Side-chain changes in a minibinder against a mycothiol-dependent isomerase protein

A phenylalanine projected from one of the target's helices into the binding site, with proline, methionine and isoleucine for neighbours. The target was a mycothiol-dependent maleylpyruvate isomerase metal-binding domain-containing protein, and its partner was a 65-residue minibinder. All structures were computer models, and every effect on binding was predicted from them rather than measured.

Target sequence: MSVNPVELADQLARAARNLRLHTRQSDLTGKRELPTPCAAFDVHGLSEHLLGVLTMSGYAAKKQALPVDAPTTLTEAPWVVYPPLLDQLTAAWAEPGAWEGETSFGPNTFPAPFAGMITIMELTVHGWDLATATGQPFTADDDVVATATAIVGQIAEGARANGSFGPEVEPVAGATALERLLALTGRKVA

Starting binder: SLAPYIEVIIAVVEDPEKKAEFERKLEEAKNAEDPEKALQKLFSKIFGTGDLDELMRKYFPFFMF

The predicted pose of the binder on its target:
Amino acid sequence: MSVNPVELADQLARAARNLRLHTRQSDLTGKRELPTPCAAFDVHGLSEHLLGVLTMSGYAAKKQALPVDAPTTLTEAPWVVYPPLLDQLTAAWAEPGAWEGETSFGPNTFPAPFAGMITIMELTVHGWDLATATGQPFTADDDVVATATAIVGQIAEGARANGSFGPEVEPVAGATALERLLALTGRKVA
Amino acid sequence: SLAPYIEVIIAVVEDPEKKAEFERKLEEAKNAEDPEKALQKLFSKIFGTGDLDELMRKYFPFFMF
Repeated sequence: MSVNPVELADQLARAARNLRLHTRQSDLTGKRELPTPCAAFDVHGLSEHLLGVLTMSGYAAKKQALPVDAPTTLTEAPWVVYPPLLDQLTAAWAEPGAWEGETSFGPNTFPAPFAGMITIMELTVHGWDLATATGQPFTADDDVVATATAIVGQIAEGARANGSFGPEVEPVAGATALERLLALTGRKVA
Repeated sequence: SLAPYIEVIIAVVEDPEKKAEFERKLEEAKNAEDPEKALQKLFSKIFGTGDLDELMRKYFPFFMF
């Protein structure tokens, strides 16, 4: 499999499109307290977490510090807020310079490709969380899933320690790539 | 395989001597008895800050995955 900045930018755009498809769930405001597969978050908490991810990732792609007044809460429905952020995020990561050098992502400085790959992972795993919480199907392309899996493999022990991931689950026989990724995060697919 | 992802990250290393060292270590990891384990260790080391897993634990209380 060839992995390069052009390929990764395309993966990120496809992951962003998947999340956009789920922002049309008009009942998220009526479903805010529903649990998600991520134990840390109900639907509302996960939606605000993703607002933070989209915002931080957009600034990371532009090599800009996250403003101190960047929004951390949703004052409108995700389907209103997310589409322009996803468009800006996709455009920012489409620039070749976004994948070069280092950038800030949260309180840390990382190689820019790592920040982009974390973004792909966040969009994919949490896209599945939202779809699952609201009873909707979810699919992701195998290359997007492979990138998310590579990141999960590096962070899993820490994520389990902070409660973000549950204990690793054994995937079922014949599991898809997505099902194997979810199992690594402790998410049950049933 | 982690190798393609490590290659993307090595490409942004500015110090040519460090870049060459990491490229050499990548080839060694690909040819190791357990390449997946060797690649995981290299991936963590490339960030120059030690154990990536420890970094994630220390600085990612803001990031629930």

The binder's first helix lay against target Val3, Pro113 and Met117, its third and fourth helices met the projecting Phe114, and its tail reached Phe165 and Arg187. Each variant was built on and compared with the reference, the best design so far, which initially was the starting binder.

The first variant changed binder Tyr5 to Asp. In the first helix, the tyrosine had rested against target Val3, Met117, Thr147 and Ala150 and hydrogen-bonded to Thr147. The mutation was predicted to be damaging. No reliable binding arrangement emerged, probably because a short, charged side chain suited this largely nonpolar patch poorly.

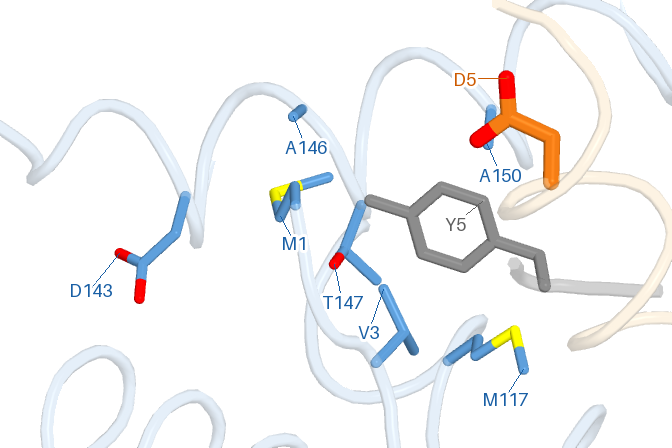
Binder Tyr5 (gray) to Asp (orange), overlaid on the reference pose, with target Val3, Met117 and Thr147 in blue. These views use one predicted model apiece and draw its polar contacts as dashes; the description keeps to bonds found in a majority of the models.

Binder Pro4 to Ala was paired with Phe65 to Asn. The proline had touched target Val3, while the terminal phenylalanine had contacted Met121, Glu122, Ile155 and Phe165 and bonded through its backbone to Arg187. Predicted affinity was lower. The complex could not be modelled with confidence, and neither mutation could be blamed individually.

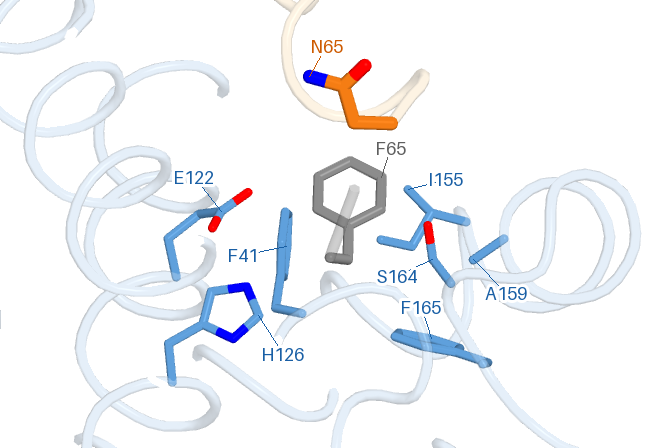
Binder Phe65 to Asn, overlaid on the reference pose near target Glu122, Ile155 and Phe165.

Another variant combined binder Tyr5 to Asp with Val12 to Ile, altering both the contact with target Thr147 and a first-helix valine that lay against Glu100, Gly101 and Pro113. The pair was computed to be unfavorable and gave no dependable pose. The aspartate alone could have accounted for this, so the isoleucine's effect remained unknown.

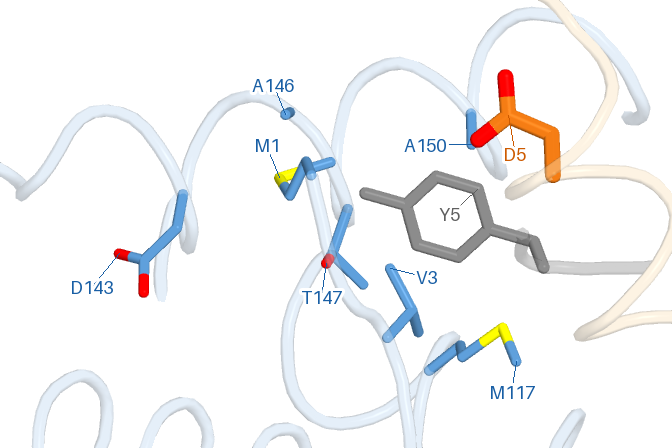
Binder Tyr5 to Asp, overlaid on the reference pose beside target Met117, Thr147 and Ala150.

Binder Pro4, beside target Val3, was next changed to Glu. This was predicted to be tolerated, with no clear gain, and the reference stayed. Glutamate still touched Val3, plausibly leaving its charge in water, although binder Leu2 and Leu52 lost contact with target Ala150 and Phe114, respectively.

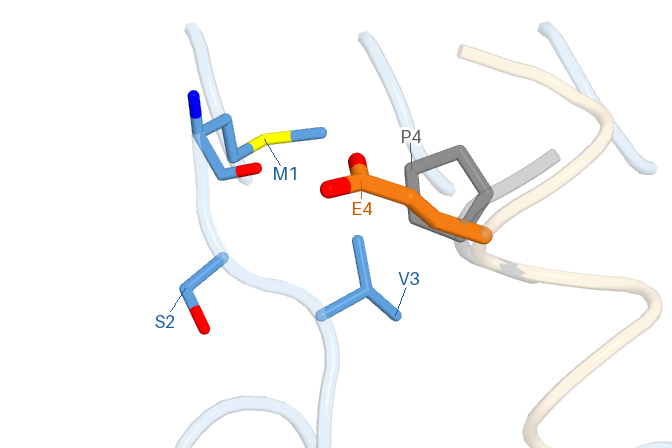
Binder Pro4 to Glu, with target Met1, Ser2 and Val3.

Binder Pro4 to Leu altered the same contact with target Val3. It was expected to reduce affinity. The binder's placement became uncertain, leaving no contacts to explain why leucine fared worse than glutamate.

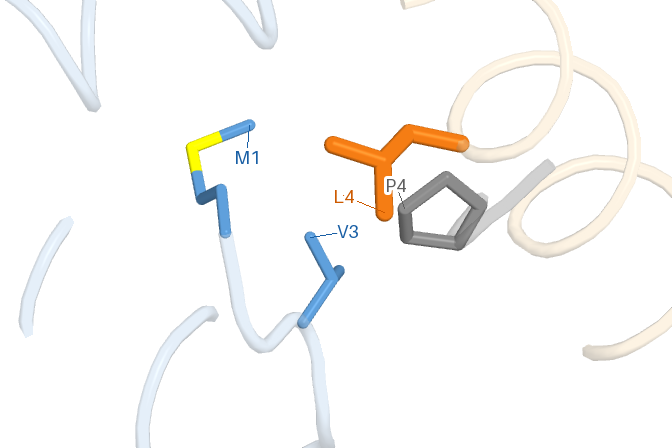
Binder Pro4 to Leu, overlaid on the reference pose near target Met1 and Val3.

Binder Val12 to Leu lengthened the side chain facing target Glu100, Gly101 and Pro113. The modelled interface deteriorated. No trustworthy pose was obtained, but crowding against the target loop was a plausible cause.

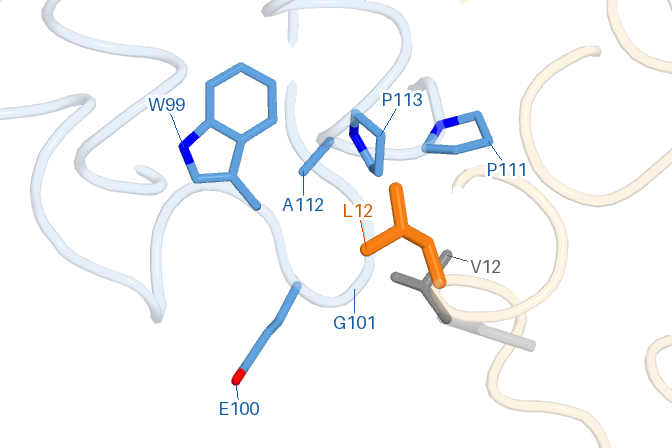
Binder Val12 to Leu, overlaid on the reference pose beside target Glu100, Gly101 and Pro113.

Binder Met56 to Arg came together with Phe63 to Leu. The fourth-helix methionine had only grazed target Ile155, and the tail phenylalanine had leaned on Phe105. The combination was predicted to be damaging, and its binding mode was unresolved. Either a charge near nonpolar surface or the loss of an aromatic ring might have been responsible.

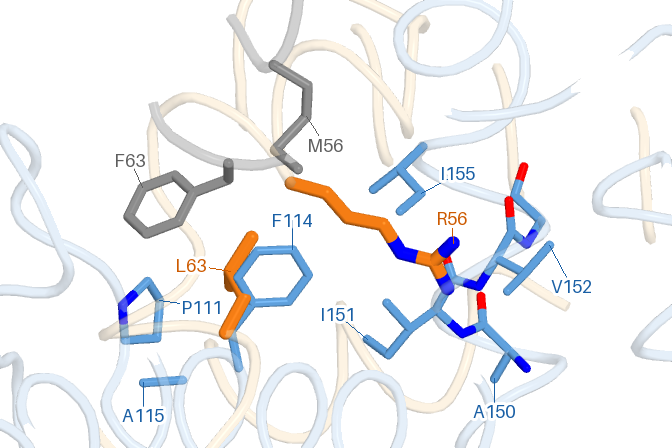
Binder Met56 to Arg and Phe63 to Leu, overlaid on the reference pose with target Phe114, Ile151 and Ile155.

In the binder's tail, Phe62 to Gly was combined with Phe65 to Asn. Phe62 had touched target Pro107, and Phe65 the patch around Met121 and Phe165. Predicted affinity was far higher, and this variant became the reference. The pose shifted: the Gly62 backbone hydrogen-bonded to target Arg187, and Asn65 to the backbone of Gly186. Binder Val12, Leu55 and Tyr59 gained contacts with target Pro111, Phe110 and Met56, respectively, while binder Phe63 left target Phe105 for the patch Phe65 had occupied. Glycine's flexibility may have let the tail settle differently. Because Asn65 had also appeared in an unfavorable pair, its effect may have depended on context, and neither mutation was tested alone.

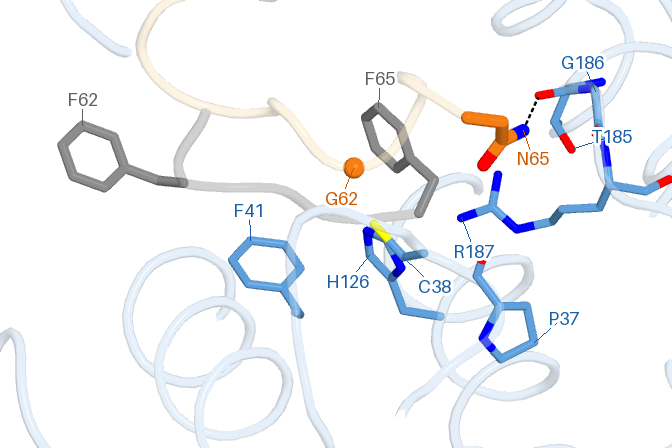
Binder Phe62 to Gly and Phe65 to Asn, with the old binder overlaid on the new pose near target His126, Gly186 and Arg187.

On this background, binder Tyr5 to Phe removed just the hydroxyl from the residue that hydrogen-bonded to target Thr147. The change was computed to be strongly unfavorable, with no reliable pose. Taken with the aspartate result, this suggested that the site needed a hydrogen-bonding group held at the end of a ring.

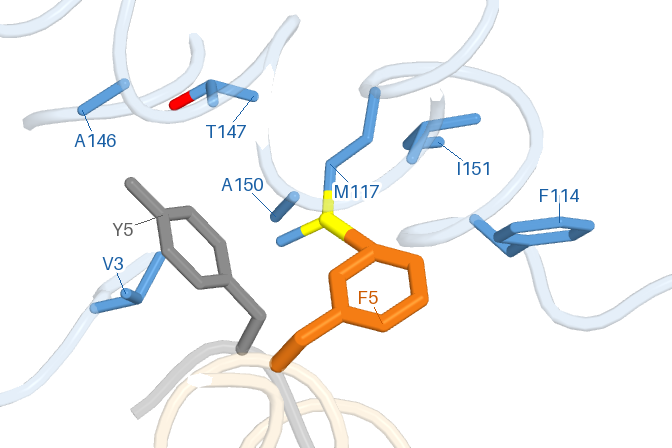
Binder Tyr5 to Phe, with target Met117, Thr147 and Ala150.

Binder Val12 to Ala shortened the side chain against target Glu100, Gly101, Pro111 and Pro113. The modelled interface improved, and the mutation was carried forward. Alanine kept all those neighbours, binder Val8 reached target Pro5, and binder Glu14 gained a contact with Gly101 and a hydrogen bond to the Glu102 backbone. A smaller residue probably let the helix end approach more closely, consistent with leucine's poor showing.

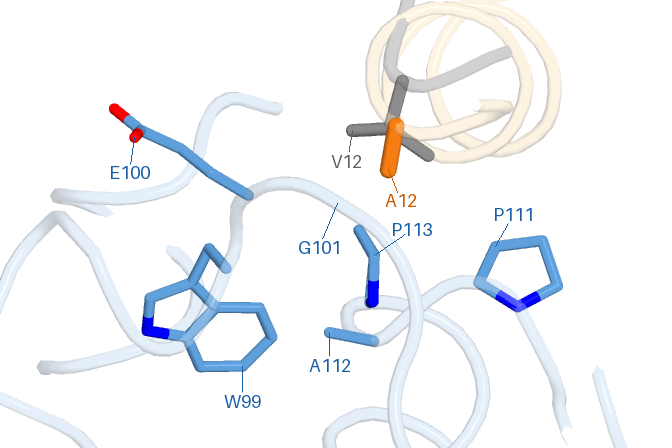
Binder Val12 to Ala, with target Glu100, Gly101, Pro111 and Pro113.

One helical turn away, binder Val8 to Ile enlarged a residue touching target Val3, Pro5, Pro113 and Met117. Predicted affinity was essentially unchanged, so valine stayed. Isoleucine exchanged Pro5 for target Asn4 and Leu8, apparently an even trade.

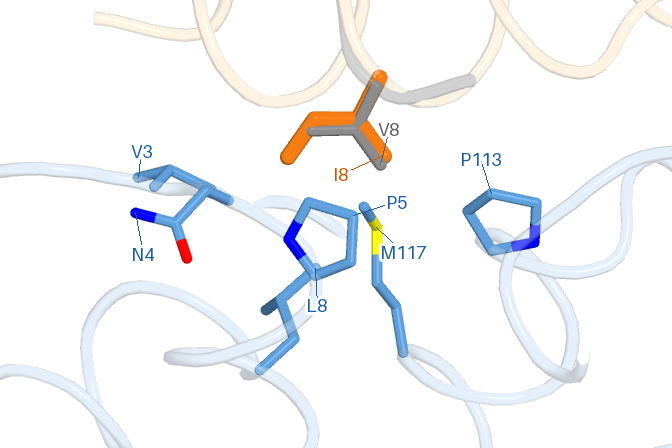
Binder Val8 to Ile, with target Val3, Asn4, Leu8 and Pro113.

Binder Phe63, now lying against target Met121, Val125, Phe165 and Thr185, was changed to Trp. The mutation was predicted to be tolerated but was not adopted. Tryptophan gave up Met121 and Thr185, reached His126 and Ser164, and formed a backbone hydrogen bond with the latter. These gains may simply have balanced the losses.

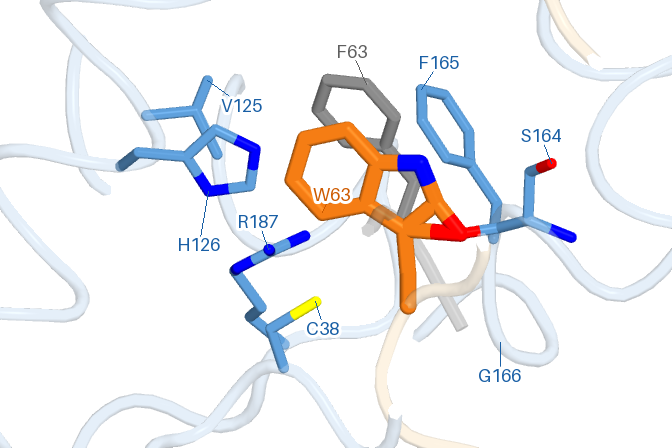
Binder Phe63 to Trp, with target Val125, His126, Ser164 and Phe165.

Binder Val13 to Pro affected the loop after the first helix, where valine had only brushed target Glu102 and Pro111. It was expected to reduce affinity sharply, and no convincing complex was found. Proline restricts the backbone and lacks an amide hydrogen, so it may have distorted the segment carrying binder Ala12 and Glu14.

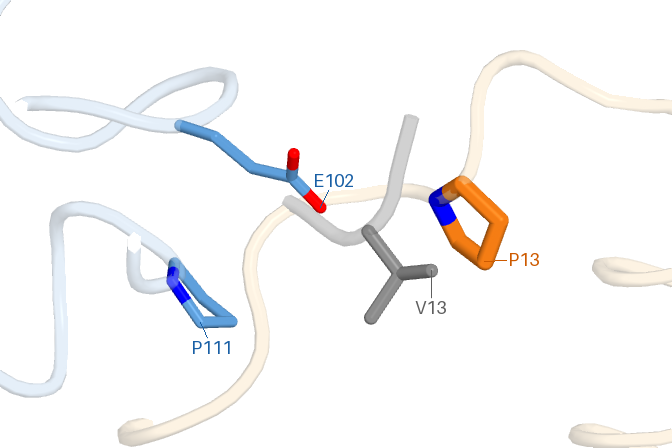
Binder Val13 to Pro, overlaid on the reference pose near target Glu102 and Pro111.

In the fourth helix, binder Tyr59 to Gln replaced a ring that contacted target Met56, Gly106 and Pro107. The computed effect was neutral, leaving the reference in place. Glutamine retained target Met56 and Gly106, suggesting that the ring and its Pro107 contact were dispensable.

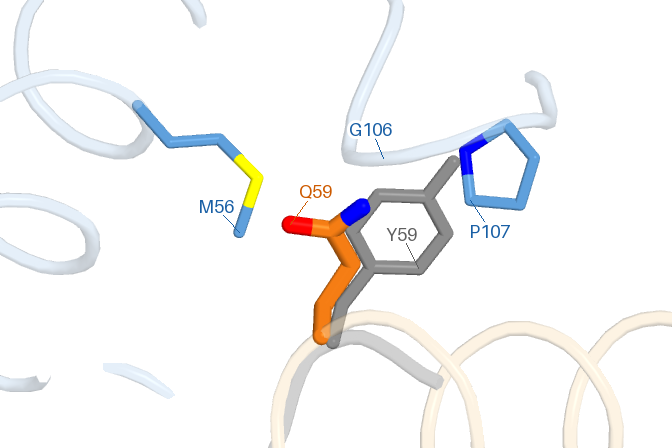
Binder Tyr59 to Gln, with target Met56, Gly106 and Pro107.

Binder Gly50 to Phe changed a third-helix position that had made no consistent contact with the target. This was predicted to be advantageous, and the variant became the reference. The ring lay against target Phe110 and Pro111, probably covering more nonpolar surface. Other contacts rearranged: binder Phe43 reached target Ala150 and the Ser44 backbone bonded to Gln154, while binder Phe47 released target Phe110.

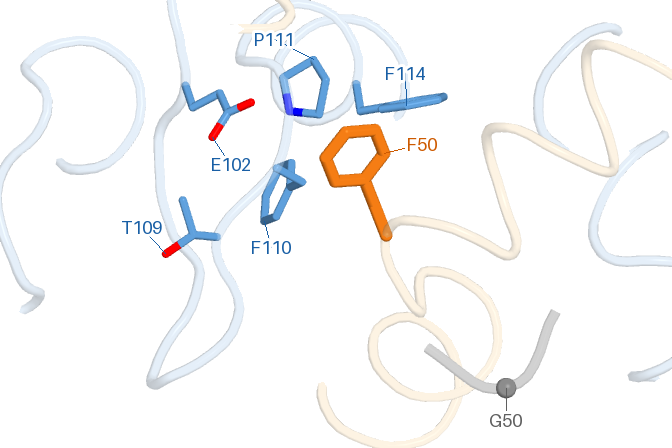
Binder Gly50 to Phe, with the old binder overlaid on the new pose near target Phe110, Pro111 and Phe114.

Binder Pro4, still touching target Val3, was then changed to Trp. The modelled interface neither improved nor deteriorated appreciably, and proline was kept. Tryptophan reached target Glu7 and Leu8, but binder Leu2, Tyr5 and Val8 gave up some packing, perhaps cancelling any benefit.

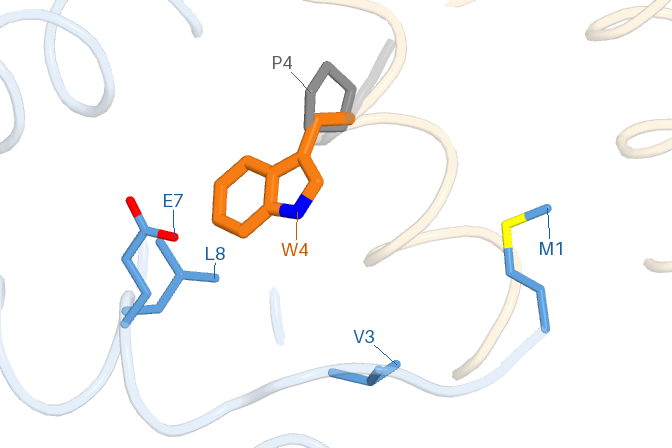
Binder Pro4 to Trp, with target Val3, Glu7 and Leu8.

Binder Leu52 to Ile was paired with Pro61 to Ser. The fourth-helix leucine had rested on target Phe110 and Phe114, while the tail proline had scarcely reached His49. Predicted affinity stayed about level, and the pair was not retained. Isoleucine kept both aromatic partners and serine made no lasting contact, so the important packing probably survived.

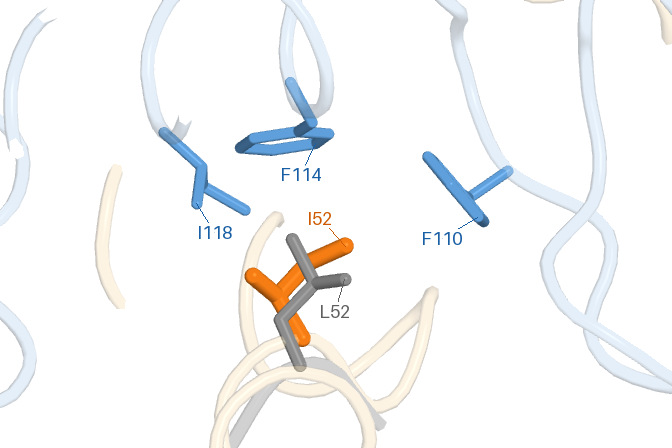
Binder Leu52 to Ile, with target Phe110, Phe114 and Ile118.

The best design overall carried Val12 to Ala, Gly50 to Phe, Phe62 to Gly and Phe65 to Asn. Its interface was modelled with confidence, and its predicted affinity was far higher than that of the starting binder.

Final binder: SLAPYIEVIIAAVEDPEKKAEFERKLEEAKNAEDPEKALQKLFSKIFGTFDLDELMRKYFPGFMN

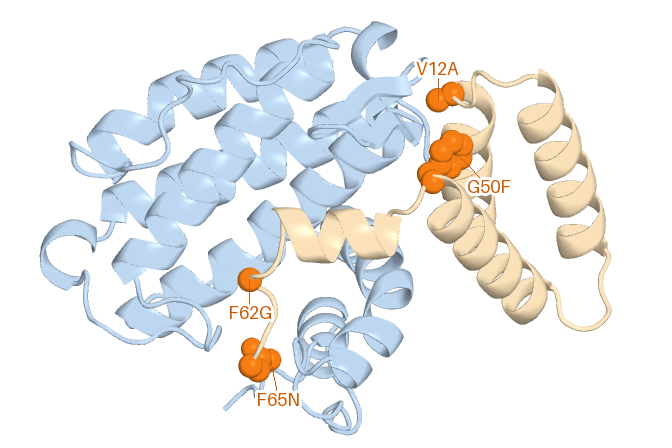
The final complex, with the target pale blue, the binder pale orange and side chains differing from the start as orange spheres.

Against this target, the predictions favored a tyrosine at binder position 5 to hydrogen-bond with target Thr147, a small residue at position 12 beside target Gly101 and Pro113, and a phenylalanine at position 50 over target Phe110 and Pro111. Nonpolar binder residues 43, 46, 47 and 52 surrounded target Phe114 in the final model. The preferred tail combined Gly62 with Asn65, placing an aromatic residue 63 against target Val125 and Phe165 and making polar contacts around Gly186 and Arg187. Binder positions 4, 8 and 59 accepted some substitutions without clear benefit. The predictions argued against aspartate or phenylalanine at position 5, leucine at 4 or 12, proline at 13, and arginine at 56 together with leucine at 63.